Designing a minibinder against a BMC domain protein from Anaeroplasma

A tryptophan on a loop marked one end of this binding site, on a BMC domain-containing protein from Anaeroplasma. Beyond it lay a sheet of strands, rich in isoleucine and dotted with polar and charged side chains. All structures and binding outcomes here were computed, and none was measured in an experiment.

Target sequence: MEKIVLFSKESVDIDKIIDIELASDFGKYKRVIPAKWGVITILIYEEYYMRIESDLSVTIISDKRDSGTRVEVISAGGKKGMLAISAGAEKKAIMKVVDILKNEGFEVQED

Starting minibinder, 86 residues: QRRFSLTAEDDAELQRYFADILRFLAAFLRRASGASRSRIENHRRVAREALRSFLGTYGFDFDPDDVSEEDVGSPEDAAFLRAFFA

Here is the predicted structure of the unmutated complex.
């Protein structure tokens, strides 16, 4: 399982910048939840990783406020008994999203 | 554990938003129930971590193994989530 947190000082609608190449067999699953403090956006998809012939689950959750936007990207997957190989694939799936977000001015938040 | 320091009205609305997030994630996995057990387990693992981490940002110490009506603001939603995470 891989998780990365990103932050931007800008108020960004991530569902409008992460709409490419995220289609899966489940389709694009999106939920936008208006809240009093801002907007919560959830994106869920699967990505097939041919090297391990297995699917990866990816979830992206954002909290958009006037003061900025926080995003979590989480992935898990792989064939049973191939955890070391699945960790590399999980990171690749996250890094596709991370690169899109960095191009929009997001920075990775260190733990 | 810690909760957001909001008014009682804000706390109730915050819990409803979190329940909506939880229900959406579980509804997605229900639609995928025809998938292999490993695919369903992958989504469960991601959902558990995403909920714990995201709700924790607001000071909620959400435990997916012990979902309460207080956490989600609805007996129906709590029962649904308990079944999903069981």

The binder laid two helices across the site. Helix 1 ran from the target's Trp37 over Ile33, Ile42 and Ile44 to Phe26, while helix 2 crossed from Asp55 to Asp63. Each design was made from, and compared with, the best one so far, which I call the reference. All mutations were in the binder.

Design 1. Carrying Y17W, the binder was predicted to attach far less firmly. Tyr17, in helix 1, had rested against the target's Ile33, Ala35 and Trp37. The tryptophan version gave no reliable pose, so I could only infer that the larger ring did not fit there. The starting binder remained the reference.

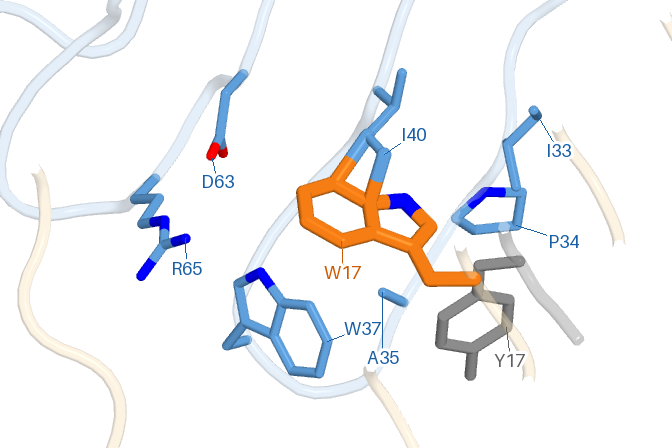
Y17W near the target's Ile33, Ala35 and Trp37, with the old side chain gray, the new one orange and target residues blue. The close-ups each come from a single predicted structure, whose polar contacts are dashed; the discussion ignores those that don't recur across predictions.

Design 2. Predicted engagement by the D20Y+E49M variant waned sharply, and it was dropped. Asp20 in helix 1 had only grazed the target's Arg31 and Ile33, whereas Glu49 in helix 2 had touched Met1 and Ile74 and formed a salt bridge with Lys3. Methionine cannot make that bridge, but with two mutations and no trustworthy pose, the cause stayed open.

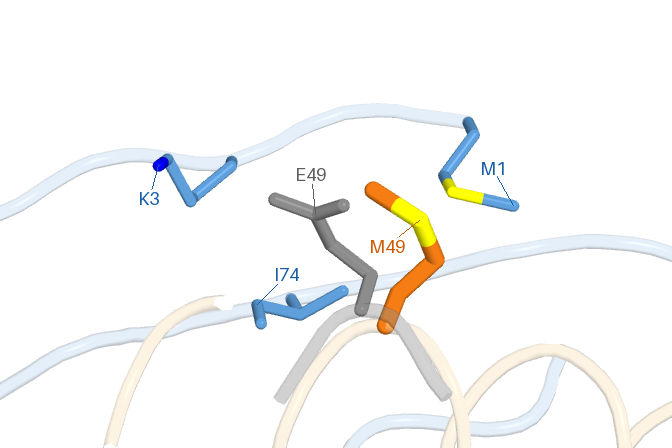
E49M beside the target's Met1, Lys3 and Ile74.

Design 3. Incorporating Y17V boosted predicted affinity greatly, making this the new reference. Valine kept the tyrosine's contacts with the target's Ile33 and Trp37 and gave up Ala35. Meanwhile the binder's Glu13 picked up Ala35 and a hydrogen bond to the Lys36 backbone, and its Arg16 bonded to the Pro34 backbone. A smaller hydrophobic side chain probably let helix 1 settle against the loop, which would also explain why tryptophan fared badly.

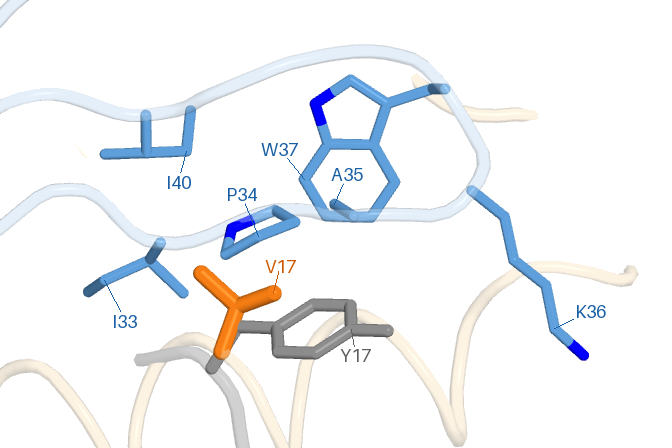
Y17V among the target's Ile33, Pro34, Ala35, Lys36 and Trp37.

Design 4. With V46T+F54Q in place, the target was engaged better in the model than by the reference. Both positions lay in helix 2. Threonine, shaped much like valine, still packed against the target's Ile74, Ser75 and Ala76, and added hydrogen bonds to Ser57 and Thr59. Glutamine lost the phenylalanine's contact with Ile40, kept Ile61, and hydrogen bonded to Asp63 and Arg70. Each plausibly satisfied polar groups that a hydrocarbon side chain could not, though neither was tested alone. Both joined Y17V in the reference.

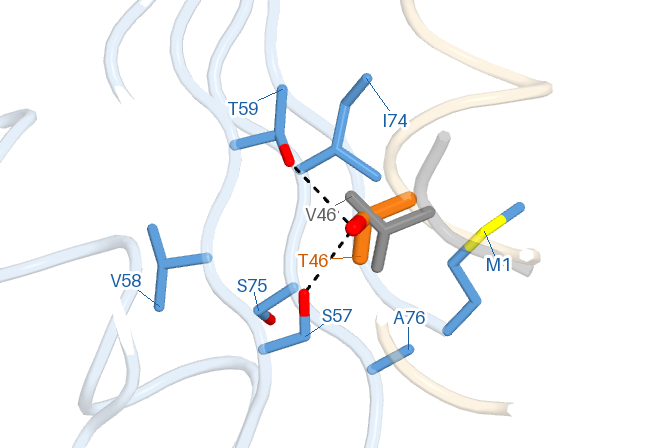
V46T with the target's Ser57, Thr59, Ile74 and Ala76.

Design 5. Carrying N42L, the binder was expected to hold on much less firmly, so the mutation was discarded. Asn42 in helix 2 had lain against the target's Ala76 and Gly77. Leucine kept Gly77 but traded Ala76 for Asp55 and Ser57. Pressing a nonpolar group against those polar residues may have shielded them from water without offering a hydrogen bond in return.

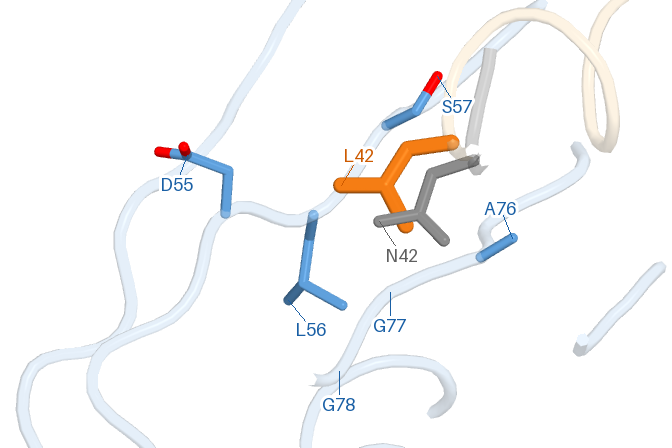
N42L near the target's Asp55, Ser57, Ala76 and Gly77.

Design 6. Modelled engagement by the A50I variant fell steeply, and the reference stood. Ala50 in helix 2 had touched the target's Ile61, and isoleucine also reached Ile42, Ile44 and Thr59. That looked like better packing, but the binder's Arg39 lost its salt bridge to Asp55 and its His43 lost its hydrogen bond to Ser57. The extra bulk likely shifted the helix at the expense of those polar contacts.

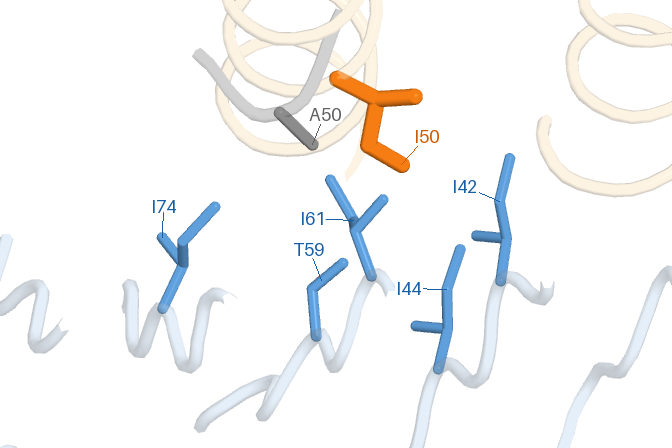
A50I facing the target's Ile42, Ile44, Thr59 and Ile61.

Design 7. Incorporating R31S+E49N reduced predicted affinity severely, and neither mutation was kept. The binder's Arg31 in helix 1 had only brushed the target's Phe26 and Tyr29, and serine gained a hydrogen bond to Tyr29. Shorter than glutamate and uncharged, Asn49 retained only Met1, losing Ile74 and the Lys3 salt bridge. That loss was the likelier culprit, although the pair could not be separated.

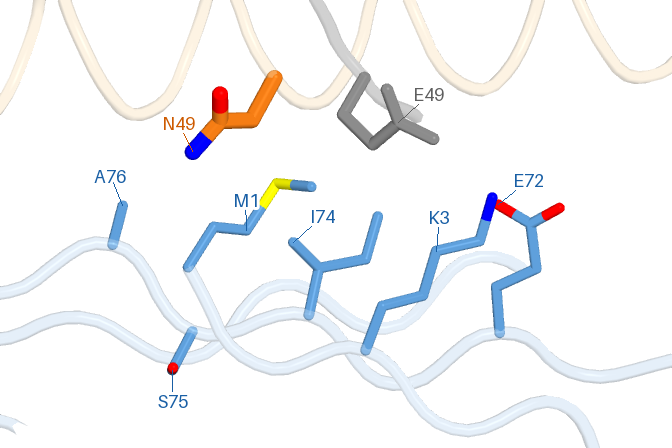
E49N near the target's Met1, Lys3, Glu72 and Ile74.

Design 8. With Y58L in place, modelled binding was worse than for the reference, so tyrosine stayed. Tyr58 in helix 2 had packed against the target's Trp37 while hydrogen bonding to Asp63. Leucine kept the packing but had no hydroxyl to offer, and the binder's Gln54 also lost its bond to Arg70. The position appeared to need both a ring and a polar tip.

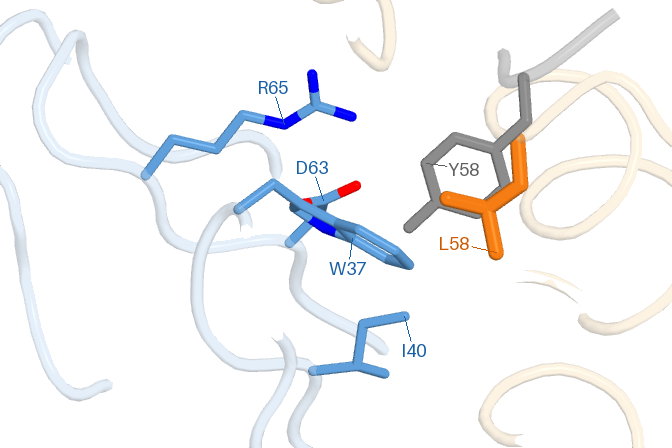
Y58L near the target's Trp37, Ile40 and Asp63.

Design 9. Carrying only E49R, the binder was predicted to attach far more weakly, and the mutation was rejected. Glu49 had sat close to the target's like-charged Glu72, so a positive residue might have seemed reasonable. But arginine formed no bridge to Glu72, lost Lys3 and Ile74, and touched only Met1. This single mutation suggested that pairing with Lys3 and packing on Ile74 outweighed any repulsion from Glu72.

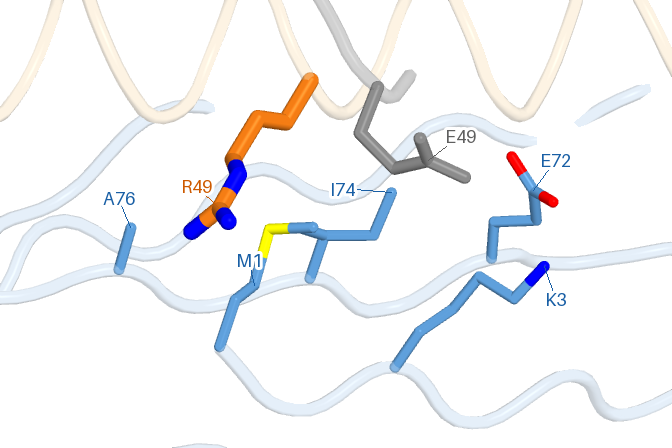
E49R near the target's Met1, Lys3, Glu72 and Ile74.

Design 10. Computed engagement by the R45E+E49N variant dropped a long way, leaving the reference unchanged. Arg45 in helix 2 had touched the target's Met1 and Ala76, and glutamate kept only Ala76. Asn49 again lost Lys3 and Ile74, while hydrogen bonds from the binder's Ser53 to Arg70 and Gln54 to Asp63 disappeared. A negative charge one turn away did not replace the missing salt bridge.

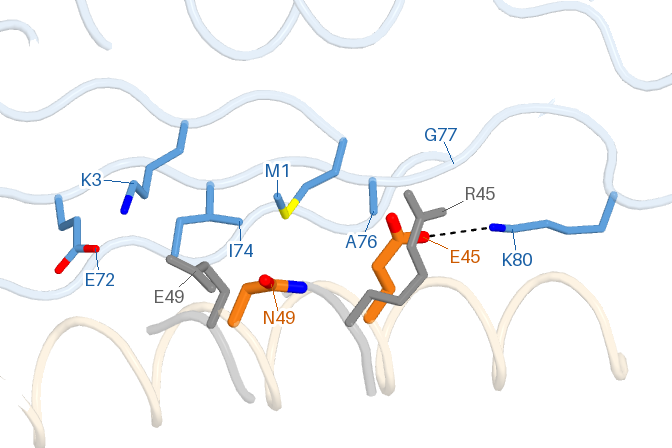
R45E+E49N near the target's Met1, Lys3, Ile74 and Ala76.

Design 11. Incorporating A50I+Y58L cut expected affinity heavily, and the pair was set aside. Ile50 again spread onto the target's Ile42, Ile44 and Thr59, and the bridge from the binder's Arg39 to Asp55 again broke. Leu58 touched Trp37 and Ile40 but lacked the bond to Asp63. Each mutation had been unfavorable alone, and their added hydrophobic contact did not rescue the combination.

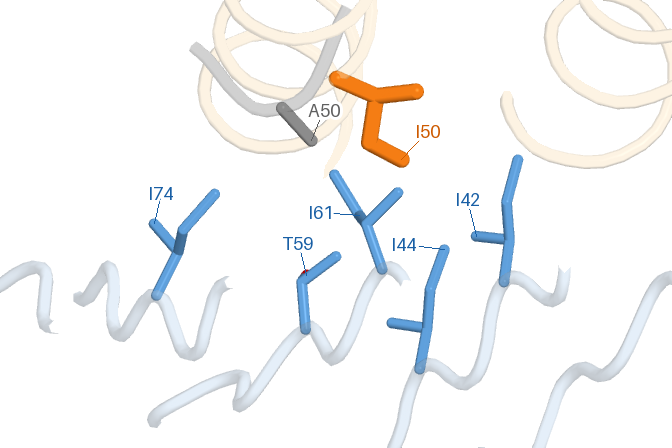
A50I with the target's Ile42, Ile44, Thr59 and Ile61.

Design 12. With S38G+E49N in place, the model engaged the target far worse than the reference did, and neither was retained. Position 38 in helix 2 made no lasting target contact as serine or glycine, while Asn49 once more held only Met1. This pointed again to the loss of Glu49, though glycine could also have loosened the helix.

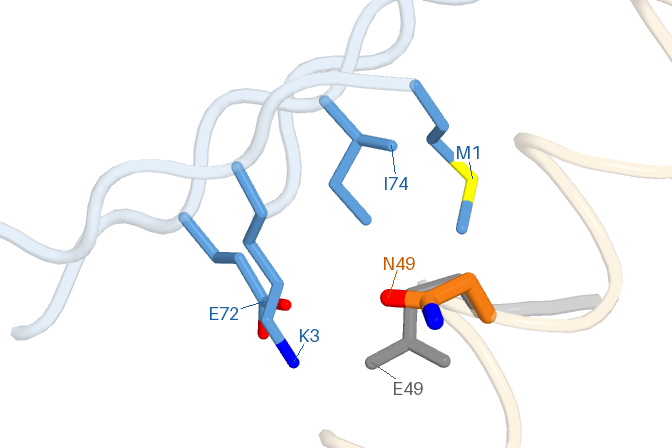
E49N beside the target's Met1, Lys3, Glu72 and Ile74.

Design 13. Carrying E9K+Y58D, the binder was computed to attach much less firmly, so the reference was kept. Position 9 in helix 1 had no consistent target contact before or after. Asp58 had none either, forfeiting both Trp37 and Asp63. A short, negative side chain was presumably a poor match for that aromatic and acidic pair, though E9K may have contributed.

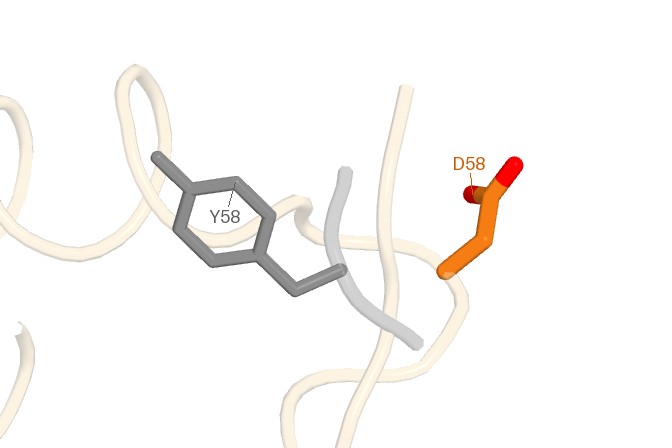
Y58D, with the old binder laid onto the new pose and no target residue close enough to be drawn.

Design 14. Predicted engagement by the R31I variant waned, and the binder's arginine stayed. Isoleucine packed against the target's Tyr29, which arginine had barely reached, while the binder's Arg45 lost touch with Met1. These contacts did not really explain the decline.

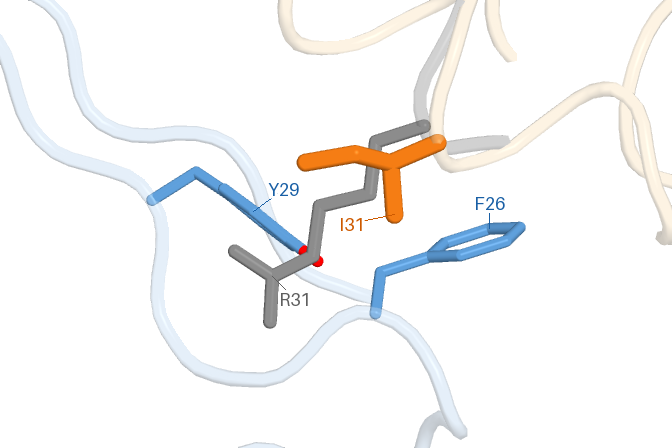
R31I beside the target's Phe26 and Tyr29.

Design 15. Incorporating L25I+Q54R lowered predicted affinity, and both were dropped. Position 25 in helix 1 only skimmed the target's Ile44 either way. Arg54 kept Ile61 and formed salt bridges with Asp63 and Glu72, but sat near the positive Arg70, to which Gln54 had hydrogen bonded. The binder's Ser53 lost its bond to Arg70 too. Neutral glutamine may have suited this patch of mixed charge better, although L25I could share the blame.

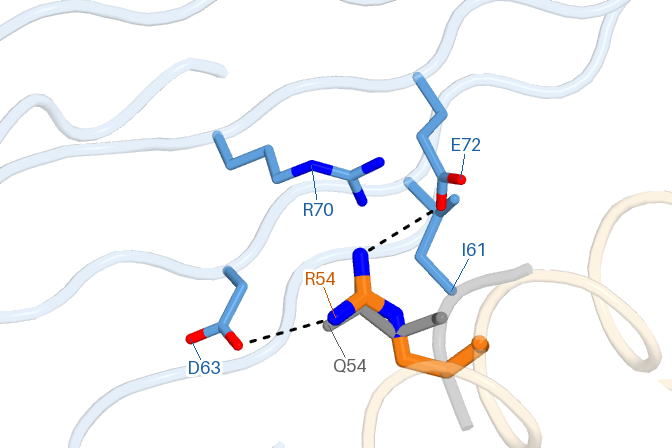
Q54R among the target's Ile61, Asp63, Arg70 and Glu72.

Design 16. With E13N+L14Q in place, the target was expected to be engaged far worse than by the reference. In helix 1, Glu13 had lain along the target's Ala35, Lys36 and Trp37 and bonded to the Lys36 backbone, while Leu14 had packed against Trp37. No dependable pose emerged. Shortening one side chain and making the other polar probably undid the grip on this loop, and neither was kept.

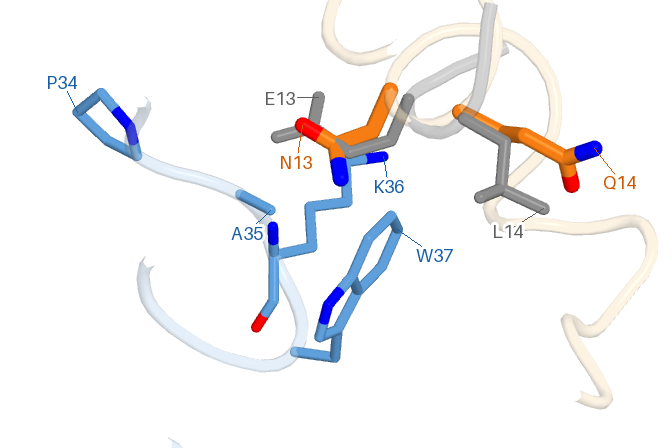
E13N+L14Q near the target's Pro34, Ala35, Lys36 and Trp37.

The best overall was design 4, carrying Y17V+V46T+F54Q. It had a confidently modelled interface and was predicted to bind far better than the starting binder.

Final sequence: QRRFSLTAEDDAELQRVFADILRFLAAFLRRASGASRSRIENHRRTAREALRSQLGTYGFDFDPDDVSEEDVGSPEDAAFLRAFFA

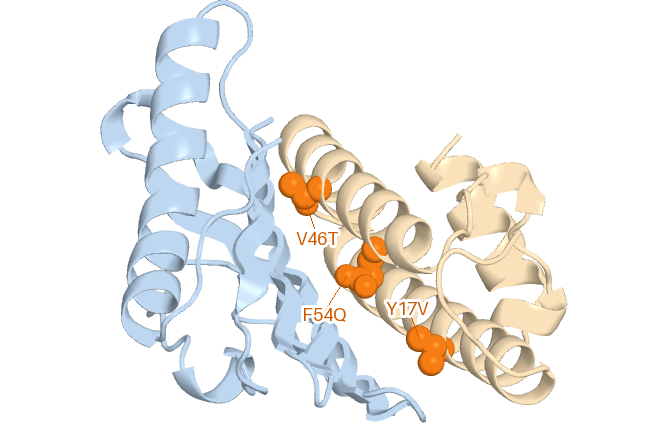
The whole final complex, with the target pale blue, the binder pale orange and the side chains that differ from the start as orange spheres.

So what did this target want? Around its Trp37 loop, the predictions favored a compact hydrophobic residue at binder position 17, flanked by Glu13 and Leu14, and a tyrosine at 58 that could also reach Asp63. The binder's Ile21, Phe24 and Phe28 covered the hydrophobic strip from Ile33 and Ile42 to Ile44 and Tyr29, though they were never varied.

Along helix 2, the predictions favored matching the sheet's polar groups: asparagine at 42, threonine at 46 for Ser57 and Thr59, glutamate at 49 for Lys3, and glutamine at 54 for Asp63 and Arg70. They also favored a small alanine at 50, which seemed to preserve the contacts from the binder's Arg39 and His43. The things to avoid were large rings at 17, bulk at 50, leucine at 42, and giving up Glu49 or Tyr58. Extra contacts alone were no guide to better predicted binding.